Substitutions in a minibinder against the 3'-dehydrocarminate deglycosidase beta subunit

The target is the beta subunit of 3'-dehydrocarminate deglycosidase from Microbacterium sp.: MFRERIIVQDSLVADESGSAFRIRLPWYRALPLSTIEELSVTVDGTAFDPARLRIAVNDGEWALAEAQLRTDDVWFVLDDATVRLPGLVLDAGAHEVQATLSMRIPYLPVAGKPLSMAETDQKRMDVKELTA

The starting minibinder is: GRREMYKKFEYVLDNFLFKAMALGMPFNKALRIWKRLVNSFWSLVDSIYEKYGETPEADRKAEEVLREHERLFEEELN

Co-folded model of the target and the binder:
């Protein structure tokens, strides 16, 4: 399944201003950022506010709602996206990170509507220091 | 290189899904075939580029994997 590929293992970083980790597109081909229907993140059982999420890919960074308007920015399967969690300060050590990513597939209509796919991944990762 | 092989595979997959839909294949069946062969392709191609690097030899081996996956998809349509 593609769900196990969403969270990049050992990609969790944090400092006093927030934390971040990386995700892969769980599909076989590139999709525009505007096809993201949902990206939700839970760290150690606490949901992070989606209105505060940022996503960085293609040398750009956007709030999630802005990324969902970008039809010209294409996310490729080999290009990790960075998910930023501003203000989430994490202690050193291991944390449970859960991400749910829902994508609209505009070229695959099912029952007259574009297919919508949602997948959830969870990884336990140590926080890496940002000094590197 | 590897990036170009992944892009070529997108086209192969697009063509399979289009043909399967045109032939009336149930979507869940097409999805199961597609997921299996995508995972196989990624694994084999990644191994090739990891072992041989971004070289013409790796490209030739990866192209063979691409052609084999095209044949496997065609077999599923029959």
């Amino acid at each position: 399944m593609f769900r196990e590929r969403i969270i990049v293992q050992d990609s969790l970083v944090a400092d006093e201003s927030g934390s971040a980790f990386r995700i892969r597109l769980p599909w076989y081909r590139a999709l525009p950022l505007s096809t993201i229907e949902e990206l939700s993140v839970t760290v150690d059982g606490t949901a992070f506010d989606p209105a505060r999420l940022r996503i960085a890919v293609n040398d750009g960074e956007w709030a999630l709602a802005e990324a969902q308007l970008r039809t010209d920015d294409v996310w490729f399967v080999l290009d990790d996206a960075t998910v930023r969690l501003p203000g989430l300060v994490l202690d050193a050590g291991a944390h449970e990170v859960q991400a749910t990513l829902s994508m609209r597939i505009p070229y695959l209509p099912v029952a007259g509507k574009p297919l919508s796919m949602a997948e959830t991944d969870q990884k336990r990762m140590d926080v890496k220091e940002l000094t590197a | 290189g590897r990036r170009e092989m992944y892009k070529k595979f997108e086209y192969v997959l697009d063509n399979f899904l289009f043909k399967a839909m045109a032939l009336g294949m149930p979507f869940n069946k097409a999805l199961r075939i597609w997921k299996r062969l995508v995972n196989s392709f990624w694994s084999l191609v990644d191994s090739i580029y990891e072992k041989y690097g971004e070289t013409p030899e790796a490209d030739r081996k990866a192209e063979e994997v691409l052609r084999e996956h095209e044949r496997l998809f065609e077999e599923e349509l029959n």

All structures and binding effects described here come from prediction, not measurement.

For predicted binding to the target, L13W with V38M is inconsequential. Binder Trp13 rests on target Tyr28 as the leucine did, while Met38 keeps the valine's contacts with target Phe2 and Tyr28 and adds Trp27. Nearby, binder Asp14 and Leu17 stop packing against that tyrosine, so gains and losses may cancel. The starting design remains the baseline.

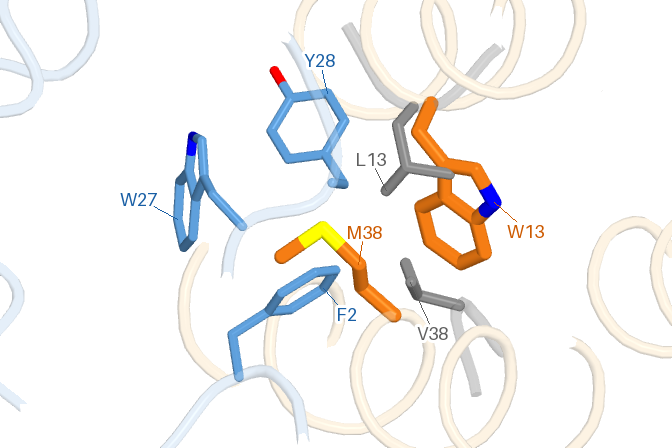
V38M and L13W beside target Phe2, Trp27 and Tyr28, with old side chains gray, new ones orange and target residues blue. Here and below, any dashes link polar atoms that lie close in one sampled model; the text counts only contacts that most of the models share.

If we introduce W34F and W42E, we see steady binding in the model. In the binder's second helix, Phe34 still touches target Trp27 and Tyr28, trading Phe2 for Met1. Glu42 gives up the tryptophan's packing against target Phe2, Arg5, Trp27 and Tyr28 for a salt bridge to Arg5, which perhaps compensates. Neither substitution is kept.

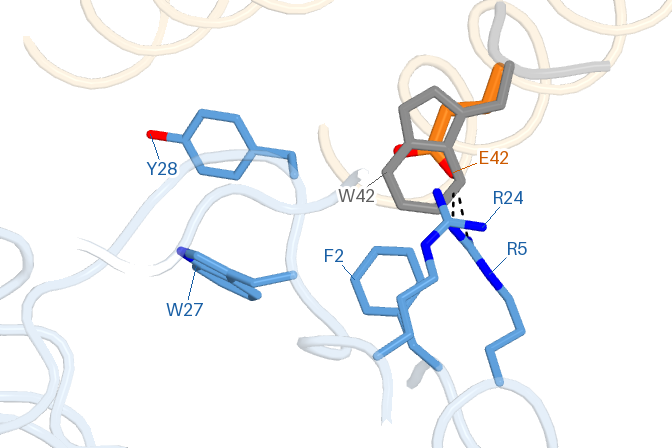
W42E with target Phe2, Arg5, Arg24, Trp27 and Tyr28.

Y11D and F27L, applied together, yield a slightly tighter predicted binder. Position 11 has no lasting contact with the target either way, and Leu27 retains target Val110 but loses the phenylalanine's contact with Leu115. The contacts do not explain the small gain, and neither substitution can be credited alone. Both enter the baseline.

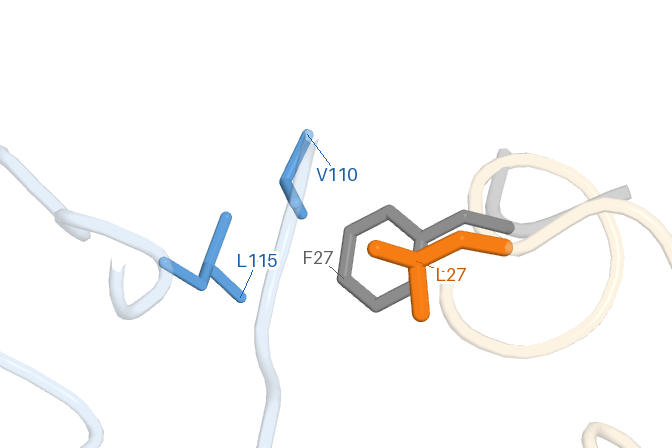
F27L with target Val110 and Leu115.

As for L13M with L31G, this variant is expected to bind much like the baseline. Met13 takes over the leucine's contact with target Tyr28, and Gly31 removes a side chain that only grazed target Trp27 and Leu115, so there was probably little to lose. The baseline stands.

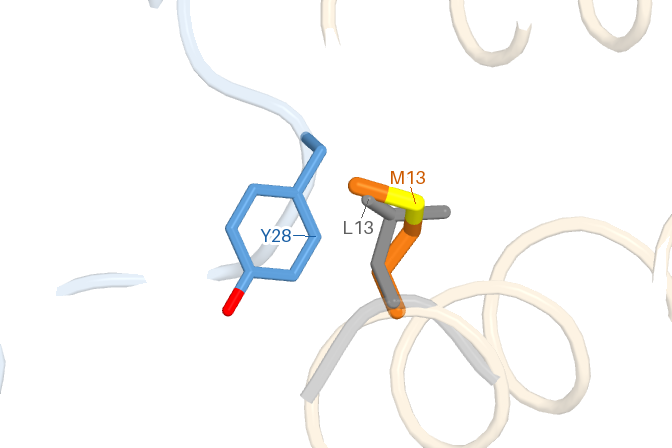
L13M with target Tyr28.

With D14Y and M21F applied, predicted binding is greatly reduced. In the baseline, binder Asp14 hydrogen-bonds to target Tyr28, forms a salt bridge with Arg29 and packs against both, while binder Met21 lies on target Pro109. The variant cannot be placed reliably on the target, so there are no new contacts to read. Replacing a small, well-paired carboxylate with a bulky neutral ring is a plausible cause, though Phe21 may contribute. Both are dropped.

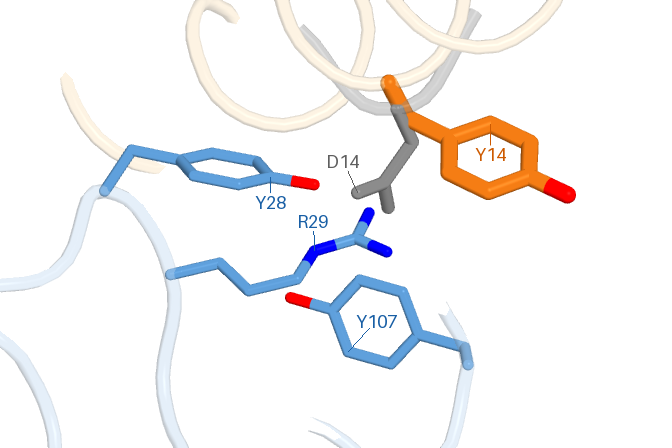
D14Y with target Tyr28, Arg29 and Tyr107.

For modelled binding, R2E with W42R is harmful. Binder position 2 leaves target Leu78, and the glutamate pairs with target Arg3. Arg42 makes a salt bridge to target Glu4 and a hydrogen bond to the Trp27 backbone, but the tryptophan's broad packing is gone. A positive charge may be unwelcome near target Arg5, although this pair cannot establish that. The baseline is unchanged.

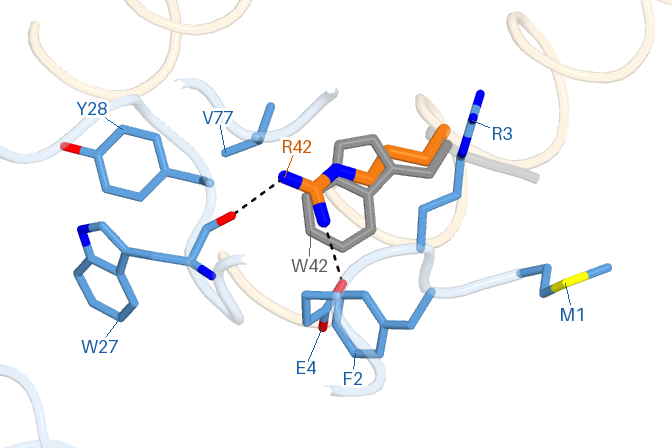
W42R with target Phe2, Glu4, Trp27, Tyr28 and nearby residues.

If we introduce L13V, the prediction is tighter binding. Valine sits against target Tyr28 just as leucine did, so the contacts offer no explanation. Since the variants carrying tryptophan or methionine here brought no gain, a compact side chain may simply fit better beside the ring. Val13 is carried forward.

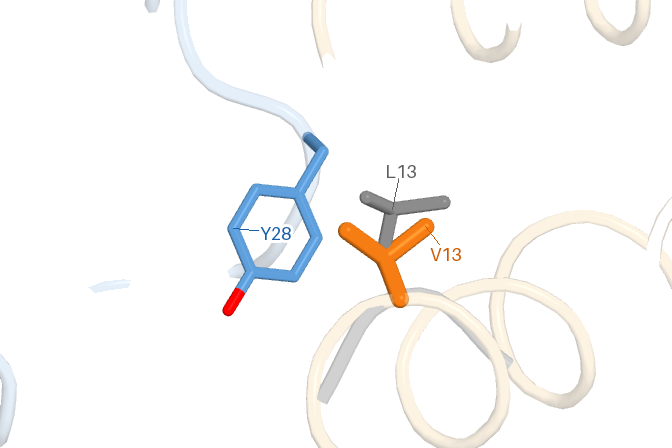
L13V with target Tyr28.

R2E, applied alone, yields a binder computed to be about equivalent to the baseline. Glu2 leans on target Leu78 as the arginine did, suggesting that this contact does not depend on charge. That also points to W42R as the likelier cause of the earlier loss, although the baseline has since changed. Arg2 stays.

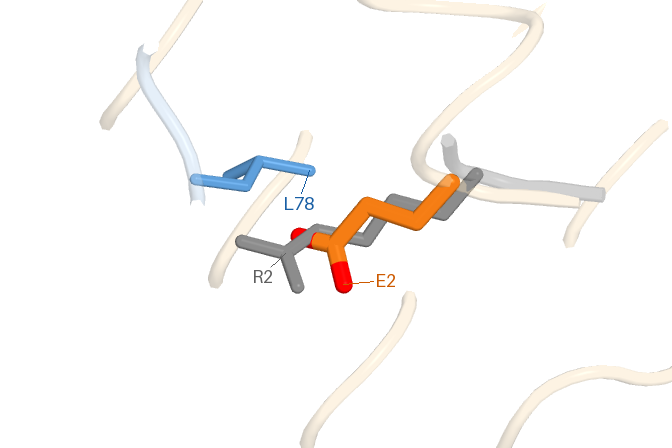
R2E with target Leu78.

As for K19Q, K29E and W42E together, the variant is predicted to bind about as well as the baseline. Binder positions 19 and 29 have no persistent target contact before or after. Glu42 again exchanges aromatic packing for a salt bridge with target Arg5, apparently an even trade in this setting. None is retained.

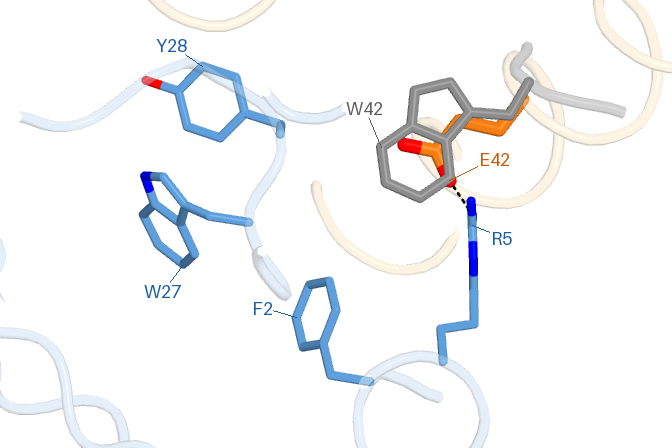
W42E with target Phe2, Arg5, Trp27 and Tyr28.

With Y6F applied, binding is expected to be maintained. Binder Tyr6 covers target Val77 and Leu78, whereas phenylalanine touches only Leu78. The hydroxyl seems to add little on this hydrophobic patch, but removing it gains nothing, and the baseline keeps tyrosine.

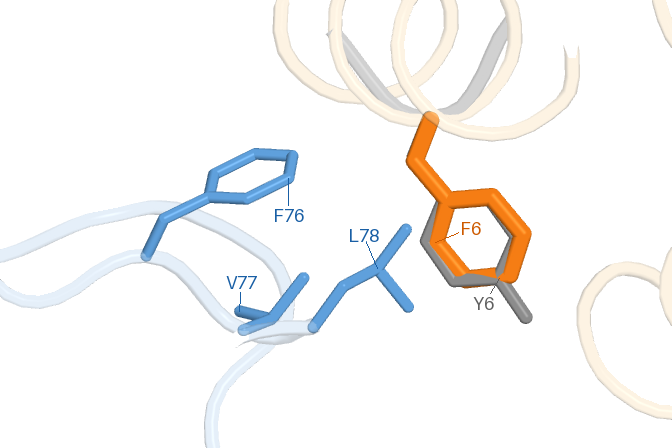
Y6F with target Phe76, Val77 and Leu78.

For predicted binding, the combination of R2E, W42Q and K51E makes little difference. Glu2 stays on target Leu78, and binder position 51 has no regular contact in either form. Gln42 loses the aromatic contacts but hydrogen-bonds to target Arg5 and the Trp27 backbone. Binder Tyr6 and Asp46 also pick up that arginine, so polar bonds may offset the lost packing. The variant is set aside.

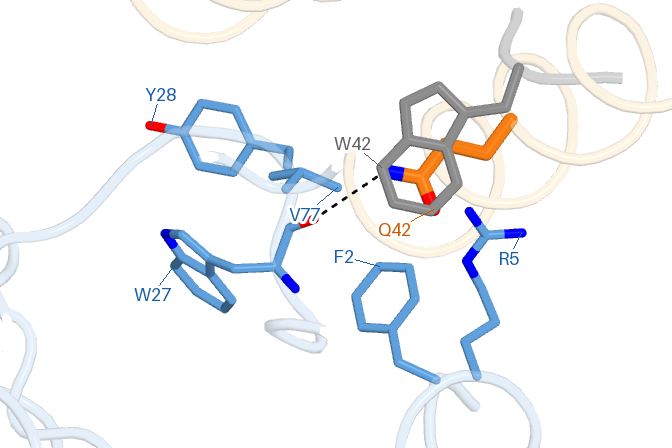
W42Q with target Phe2, Arg5, Trp27, Tyr28 and Val77.

If we introduce R32P, W34I and W42Q, we see tighter modelled binding. Position 32 makes no stable target contact as arginine or proline. Ile34 only brushes target Tyr28, where tryptophan reached Met1, Phe2, Trp27 and Tyr28, and Gln42 again swaps packing for hydrogen bonds to target Arg5 and the Trp27 backbone. Binder Leu27 gains target Leu108, but with so much packing lost, the contacts hardly account for the improvement. All three join the baseline, their separate contributions unresolved.

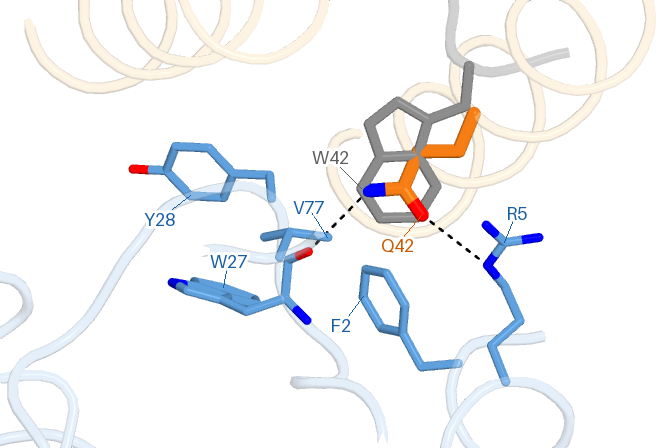
W42Q with target Phe2, Arg5, Trp27, Tyr28 and Val77.

S43E, applied to this baseline, yields much the same predicted affinity. The serine scarcely reaches target Arg5, while the glutamate lies against target Arg3 and forms a salt bridge with it. Such a pair may do little more than repay the cost of shedding water. Ser43 stays.

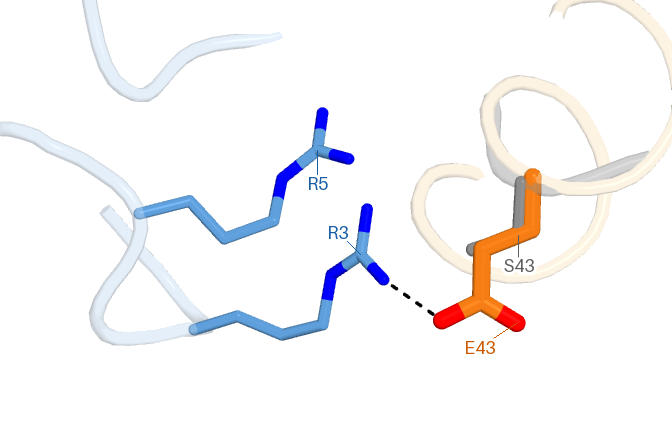
S43E with target Arg3 and Arg5.

As for Q42W, the variant is predicted to bind more tightly. The glutamine's hydrogen bonds give way to packing against target Phe2, Arg5, Tyr28 and Val77, and binder Leu31 and Ile34 both gain target Met1. This single substitution isolates an advantage for tryptophan. Earlier variants with glutamine or glutamate here held level while position 34 was aromatic, so the indole may matter more once that other ring is gone. Trp42 is kept.

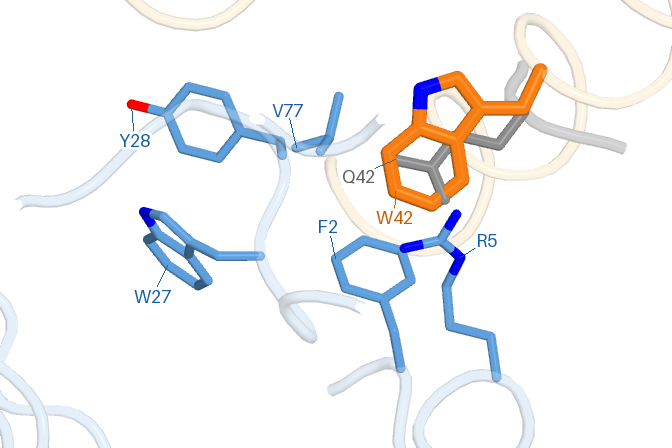
Q42W with target Phe2, Arg5, Trp27, Tyr28 and Val77.

The best design overall carries Y11D, L13V, F27L, R32P and W34I, with its original tryptophan back at position 42. Its interface is modelled with confidence, and it is predicted to bind far better than the start. Its sequence is: GRREMYKKFEDVVDNFLFKAMALGMPLNKALPIIKRLVNSFWSLVDSIYEKYGETPEADRKAEEVLREHERLFEEELN

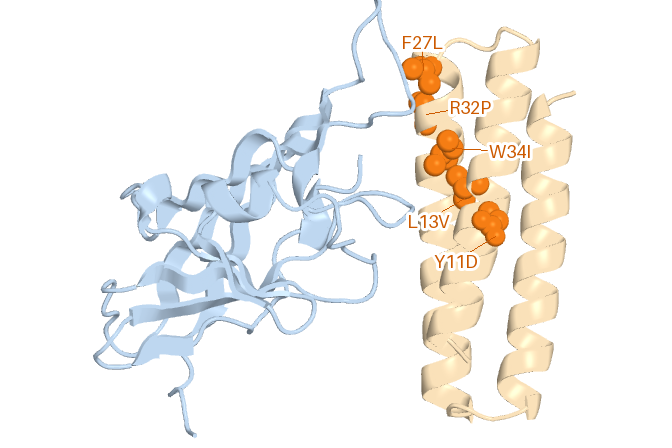
The whole final complex, with the target pale blue, the binder pale orange and the side chains that differ from the start as orange spheres.

The predictions favor a binder that engages target Tyr28 and Arg29 with acidic residues and covers the surrounding loops with nonpolar ones. On the first helix, Glu10 and Asp14 pair with target Arg29, Asp14 hydrogen-bonds to target Tyr28, and a compact valine at position 13 is preferred beside that ring. Binder Arg2, Arg3, Tyr6 and Lys7 cover target Phe76 through Asp79, with glutamate tolerated at 2 and phenylalanine at 6. Binder Leu17, Met21 and Leu27 gather around target Leu108.

On the second helix, the favored arrangement is aliphatic side chains at 31, 34 and 38 with tryptophan at 42, together covering target Met1, Phe2, Trp27 and Tyr28. The predictions argue against pairing aromatic rings at 14 and 21, and probably against arginine at 42. They give no reward for the bulkier side chains tried at 13 and 38, or for an extra salt bridge from position 43.